# Shaping a helical minibinder against a YHS domain protein

The target was a YHS domain-containing (seleno)protein from Pseudomonadota, possibly one domain of a larger protein. Its binding site combined helices and loops, with aromatic side chains among polar and charged ones.

Target sequence: MTMPTLRSIVATLVMASGMVVGISQAAPAVFSPDGVAIRGYDPVAYFTESKPVKGADEFTTEWNGARWKFASAANRDLFLATPEKYAPQYGGYCAYGTAKGHLAPTQPAAWAVIDGKLYLNYNEQVRTRWKKDVIGYNAEADAVFPKLLSGPVEGE

Starting minibinder, 91 residues: DEEFERLEARDNRRLQRLRARQDRRISQFFREARRLDRQLRQGMSEEEYEARAEAANDYYIPQLERIDRPDDRVLRRQARREERYAREQEQ

Here is the predicted structure of the unmutated complex.
């Protein structure tokens, strides 16, 4: 009756190995401060209306660890059918920032749809800088984004 | 071969220093971006948020543009050297 539980062994190993120090929570796969993706803006509307449209609390779904809001049930249903078609690249984190090795916040107005893919940036000035070499920045962002999600969480 | 390796090493060290400086400035910019975003969620007015975000842009964006230009020059020089070296090796 003295055998430590599996939970005790795991907790001890984490503390003893420095896992508590080296384990930070992985960054959320989606830019979702307070759990709401991309500040509550409708990802489908960027494709159908070519402007930022705020979602409503009535039309939501959970996807990839975040709550997504939509302007209509129709937009939510489109998203549910093919989420990767409408979800912003790089989880809705700043595309330029991702290319530079950082998970940074984005603003709804700093969007672009290029070759059928939605990108967000920190603001319009950063988007303008990003647009100077979308191919190059996206190549860098594609290569590093999975690693950034596995690394330490940068200030949520 | 020895000259090629020496020039590549020099350019690699230069690139490393440039990228370290870029990383510090980029980190400062996006750390400020995240701090302002947190303050907005915690009750900062949208007007104050926009003013501070604009000030951060005015301070950091020109610096990031300047950093990129030196990196491009070193990369182009390195690419030209590597292309010449590869042609010489095809014999």
């Amino acid at each position: 009756m003295t055998m430590p539980t599996l939970r005790s062994i795991v907790a001890t190993l984490v503390m003893a190995s420095g896992m508590v120090v080296g384990i930070s929570q992985a960054a959320p796969a989606v830019f979702s401060p307070d759990g709401v993706a991309i500040r509550g803006y409708d990802p489908v509307a960027y494709f159908t209306e070519s402007k930022p449209v705020k979602g409503a609390d009535e039309f939501t779904t959970e996807w990839n660890g975040a709550r997504w809001k939509f302007a209509s049930a129709a937009n939510r249903d489109l998203f549910l059918a093919t989420p990767e078609k409408y979800a912003p690249q790089y989880g809705g984190y700043c595309a330029y920032g991702t290319a530079k090795g950082h998970l940074a916040p984005t603003q709804p107005a700093a969007w672009a749809v290029i070759d059928g893919k939605l990108y967000l940036n920190y603001n319009e000035q950063v988007r303008t800088r990003w647009k100077k070499d979308v191919i190059g920045y996206n190549a860098e962002a594609d290569a590093v984004f999975p690693k950034l999600l596995s690394g330490p969480v940068e200030g949520e | 071969d020895e000259e090629f390796e020496r020039l590549e090493a020099r350019d690699n060290r230069r690139l490393q220093r440039l990228r370290a400086r870029q990383d510090r400035r980029i980190s400062q910019f996006f750390r400020e971006a995240r701090r302002l975003d947190r303050q907005l969620r915690q009750g900062m007015s949208e007007e104050e948020y926009e003013a501070r975000a604009e000030a951060a842009n005015d301070y950091y964006i020109p610096q990031l543009e300047r950093i990129d230009r030196p990196d491009d020059r070193v990369l182009r020089r390195q690419a030209r050297r590597e292309e010449r070296y590869a042609r010489e090796q095809e014999q």

The binder's first helix initially lay against target residues including Tyr96, His102 and Tyr122, while its second helix met Gln107, Asn123, Gln125 and Arg129. All structures and changes in binding described here were computed, not measured.

## Contacts across both helices

The swap Y49D, on the second helix, made a poorer predicted binder. Tyr49 had hydrogen-bonded to target Gln107, and a short aspartate may not span that gap, but the variant could not be placed reliably on the target. The starting sequence remained the working design.

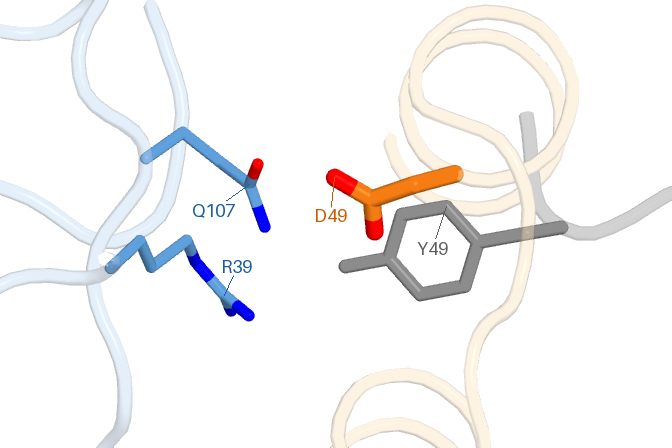
Y49D is overlaid on the earlier pose near target Arg39 and Gln107, with the old side chain gray, the new one orange and target residues blue. Dashes in these pictures mark polar contacts in a single prediction; the text goes by what most predictions agree on, which may be fewer bonds.

With I26H, S27N and Y49Q together, computed binding went down sharply. Binder Ile26 had rested against target Lys100, while Ser27 and Tyr49 had hydrogen-bonded to target His102 and Gln107, respectively. No dependable binding arrangement emerged, so the loss could not be traced to one swap.

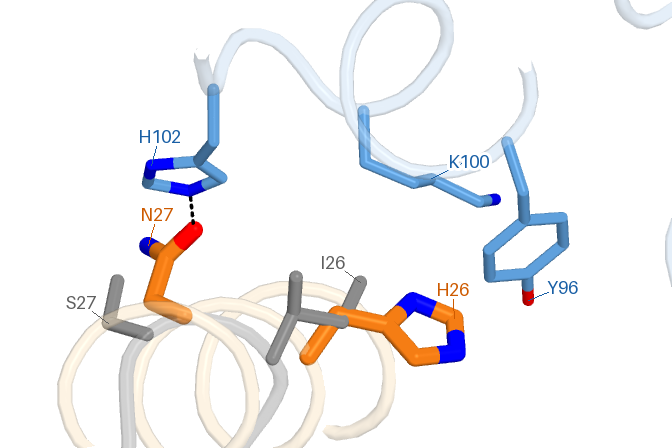
I26H and S27N are shown near target Tyr96, Lys100 and His102.

Combining I26W, A33S and N57E was predicted to diminish binding. Besides altering the contact with target Lys100, this replaced an alanine beside target Pro105 and Tyr122, and an asparagine hydrogen-bonded to target Asn123 and Gln125. The modelled complex was too uncertain to reveal a cause.

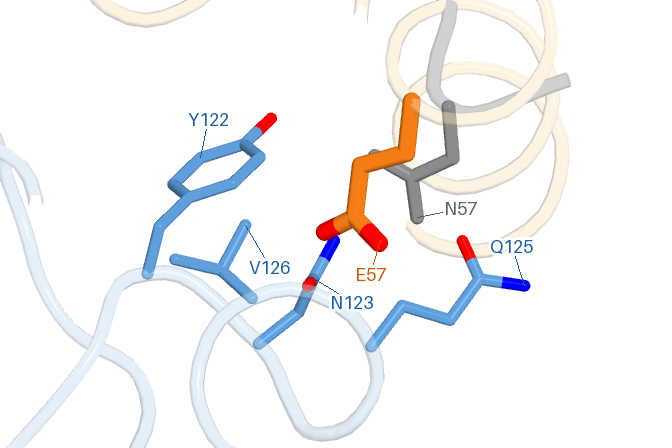
N57E is overlaid on the earlier pose near target Tyr122, Asn123, Gln125 and Val126.

## The target helix around Val126

I61F, on the binder's second helix, was predicted to boost binding greatly. Isoleucine had only grazed target Val126, whereas phenylalanine lay against Gln125, Val126 and Arg129. The broad ring probably filled spare room, covering the valine and the hydrocarbon stems of its polar neighbours. Binder Leu64 also reached target Arg129, and binder Asp23 formed a salt bridge with target Lys100, although some packing against target Pro105 and Glu154 was lost. This variant became the working design.

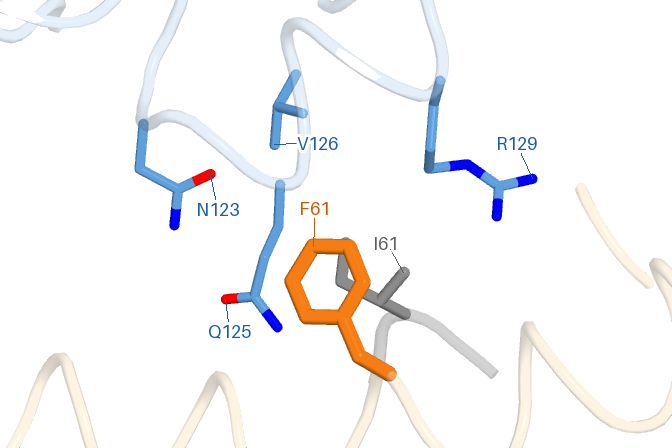
I61F is shown with target Asn123, Gln125, Val126 and Arg129.

## The far end of the first helix

L40M was predicted to be tolerated, with binding about unchanged. Leu40 had just brushed target Arg39, and methionine found no lasting partner, suggesting a peripheral position. The swap was not kept.

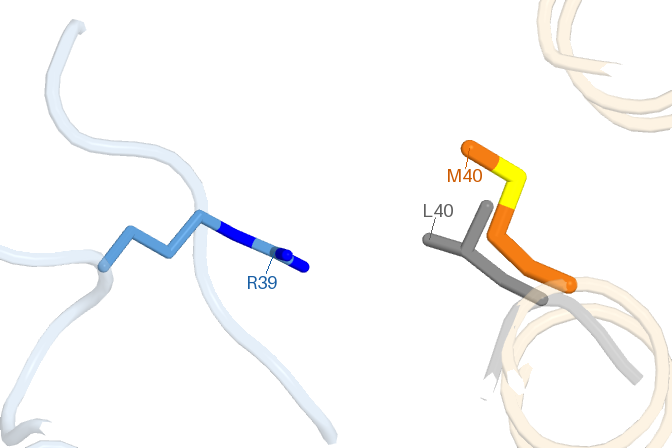
L40M is shown beside target Arg39.

The A33M variant was expected to be a much weaker binder. Ala33 had nestled against target Tyr122, but methionine made no stable contact. The binder shifted, gaining some contacts but losing others, including the salt bridge from its Asp37 to target Arg39. There was probably too little room for a long side chain.

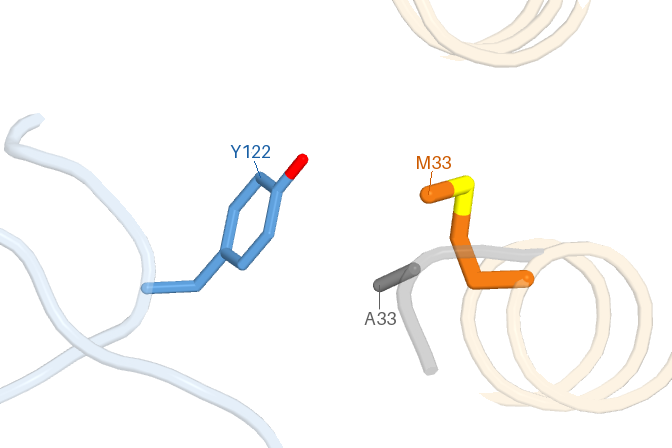
A33M is shown beside target Tyr122.

Reversing a charge with R38E left computed binding about level. Arginine's hydrogen bond to the backbone of target Gly155 disappeared without replacement, as did a salt bridge between binder Asp68 and target Lys132. Neither seemed essential, though the working design retained Arg38.

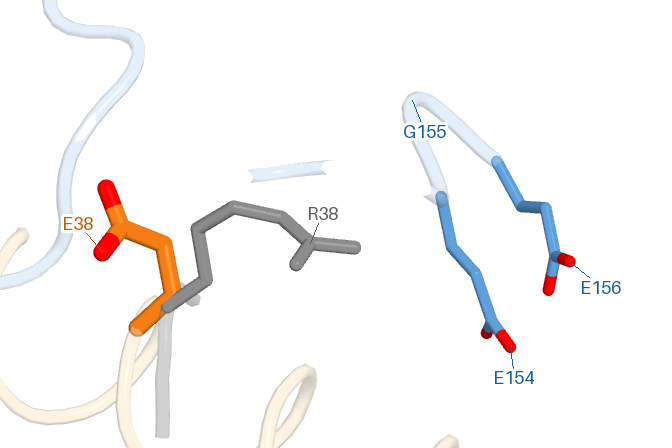
R38E is shown near target Glu154, Gly155 and Glu156.

## Around target Tyr122, Asn123 and His102

N57H was predicted to be very damaging. Histidine preserved asparagine's hydrogen bonds to target Asn123 and Gln125 but lost the packing against Gln125, and binder Phe61 parted from target Arg129. The bulkier ring may have kept the second helix from settling closely.

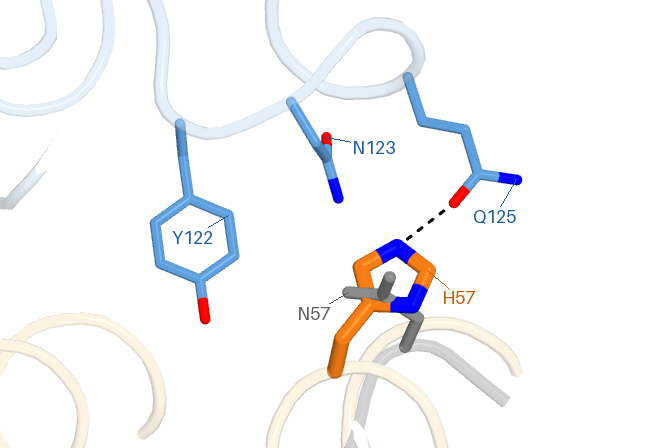
N57H is shown with target Tyr122, Asn123 and Gln125.

A variant carrying R34K, R38E and D68Y was a far poorer predicted binder. The arginines' hydrogen bonds to target His102 and Gly155 vanished, and the binder moved. Asp68 had formed salt bridges with target Arg129 and Lys132, whereas tyrosine merely skimmed target Lys100. Since R38E alone had been neutral, the other swaps or the combination probably caused the drop.

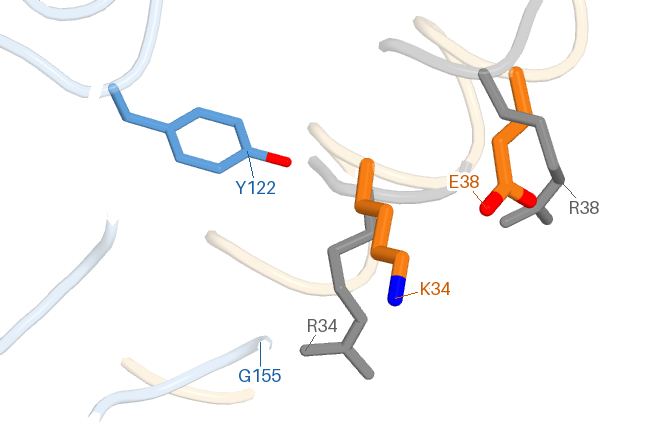
R34K and R38E are shown near target Tyr122 and Gly155, with the old binder overlaid on the new pose.

Computed binding fell steeply with F30E. On the first helix, Phe30 had nestled among target Cys94, Tyr96, Gly97, His102, Ala104 and Tyr122. The variant had no trustworthy placement, plausibly because burying a charge in this largely nonpolar patch is costly.

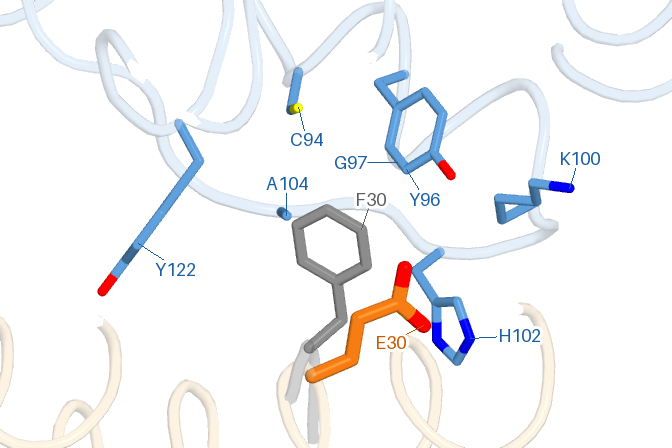
F30E is overlaid on the earlier pose among target Cys94, Tyr96, Gly97, His102, Ala104 and Tyr122.

A33S, now on its own, was predicted to diminish binding greatly. Serine kept alanine's contact with target Tyr122 and added a hydrogen bond to it, but binder Asp37 lost its salt bridge to target Arg39. These contacts did not fully explain so large a drop. Together with A33M, the result suggested that the position needed to be both small and nonpolar.

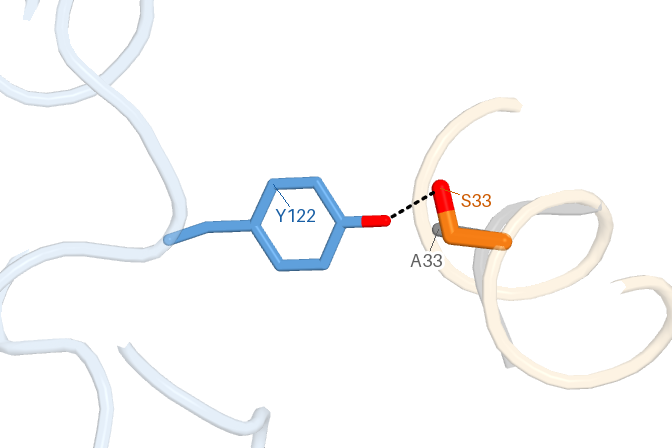
A33S is shown beside target Tyr122, with the old binder overlaid on the new pose.

N57S gave a better predicted binder. Serine gave up the hydrogen bond to target Gln125 but still touched that residue and bonded to target Asn123. Binder Ala53 now met target Tyr122, and binder Tyr49 hydrogen-bonded to target Arg39, while some first-helix contacts lapsed. A smaller side chain may have let the second helix sit closer, consistent with the histidine result. N57S joined I61F in the working design.

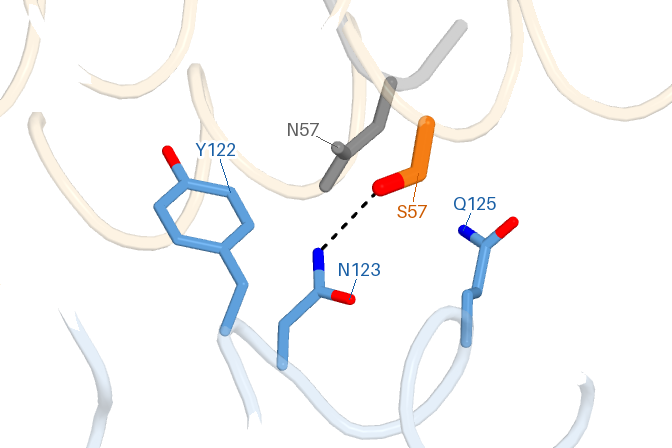
N57S is shown with target Tyr122, Asn123 and Gln125.

## Target Lys100 and the aromatic centre

Together, Q16I, I26D and E50R were predicted to be advantageous. Where Ile26 had simply leaned on target Lys100, aspartate added a salt bridge to it, and also touched and hydrogen-bonded to target Tyr96. Binder position 16 had no consistent partner before or after, and position 50 stayed at the fringe of target Gln107. Charge pairing by Asp26 was the likeliest explanation, but it was never tested alone. All three swaps were carried forward.

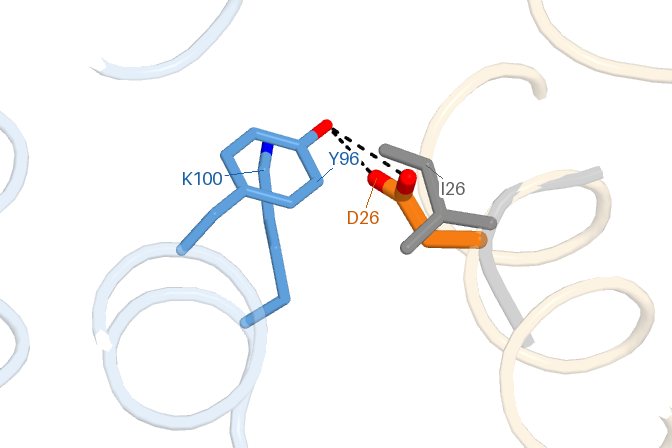
I26D is shown with target Tyr96 and Lys100.

Introduced into this working design, F30E was predicted to be severely damaging. Phenylalanine had covered target Cys94, Tyr96, Gly97, His102 and Ala104, of which glutamate retained only His102. Binder Ser27 also lost its hydrogen bond to that histidine. A charged, flexible chain apparently could not stand in for the ring.

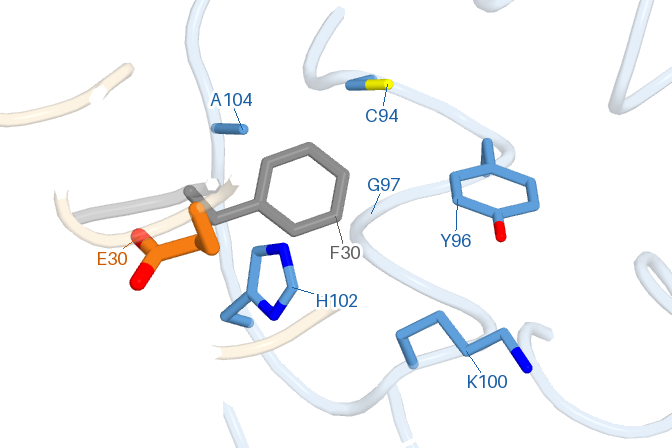
F30E is shown among target Cys94, Tyr96, Gly97, Lys100, His102 and Ala104.

The variant with D26E, R41Q and S57E was expected to be a weaker binder. Glu26 kept the bonds to target Tyr96 and Lys100 and added a salt bridge to target Arg129, while Gln41 still touched target Pro33. Glu57, however, traded target Asn123 and Gln125 for Tyr122. The binder shifted, and its Tyr49 lost hold of target Arg39 and Gln107. Extra bulk at position 57 would fit the earlier results, but the swaps' effects could not be separated.

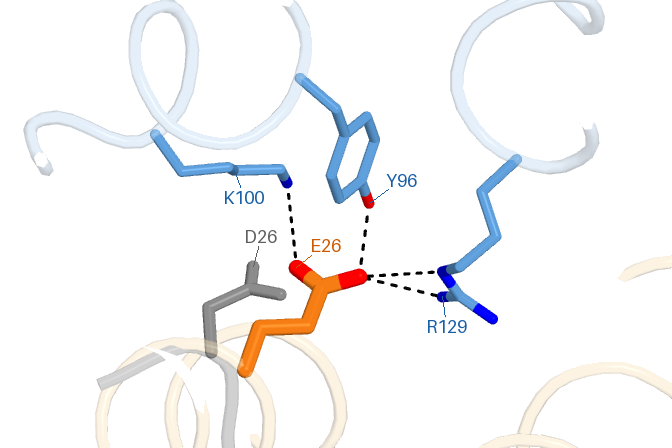
D26E is shown with target Tyr96, Lys100 and Arg129.

With F29D, R50E and E54D, computed binding went down substantially. Binder Phe29 had covered target Tyr122 and Val126, Glu54 had hydrogen-bonded to target Gln125, and Arg50 had scarcely reached target Gln107. Replacing a hydrophobic ring with a charge was a plausible cause, though no reliable complex was available to support it.

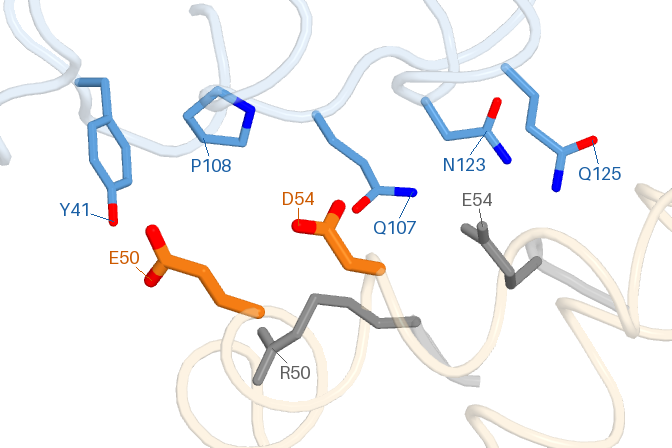
E54D and R50E are overlaid on the earlier pose near target Gln107, Asn123 and Gln125.

## The interface as a whole

The best design overall carried Q16I, I26D, E50R, N57S and I61F. It was a far better predicted binder than the start, with a confidently modelled interface.

Final sequence: DEEFERLEARDNRRLIRLRARQDRRDSQFFREARRLDRQLRQGMSEEEYRARAEAASDYYFPQLERIDRPDDRVLRRQARREERYAREQEQ

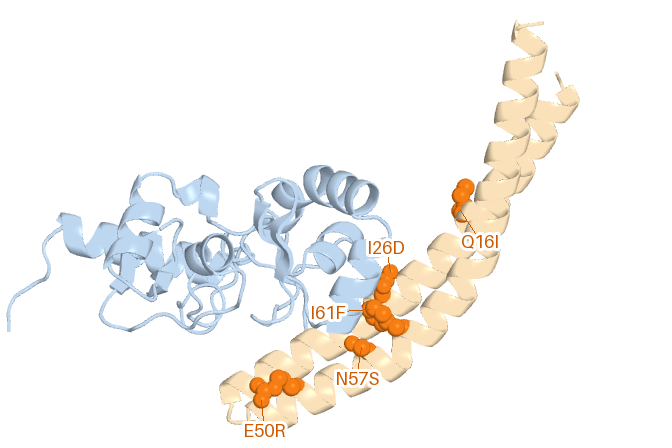
The final complex is shown with the target pale blue, the binder pale orange and side chains that differ from the start as orange spheres.

The predictions favored an aromatic core on the binder: Phe30 in the patch around target Tyr96 and His102, and Phe61 across target Gln125, Val126 and Arg129. Binder Phe29, against target Tyr122 and Val126, probably belonged to it too. Beside these rings they favored small side chains, with alanine at binder position 33 facing target Tyr122 and serine at 57 bonding to target Asn123.

Around that core, the favored design paired binder Asp26, Asp37 and Asp68 with target Lys100, Arg39 and Arg129, respectively, although none of these acids was tested alone. It also kept the long, hydrogen-bonding Tyr49, while binder positions 38 and 40 each tolerated a swap. For predicted binding, the changes to avoid were an acid in place of the rings at binder positions 30 and 49 (and probably 29), a larger or polar residue at 33, and added bulk at 57.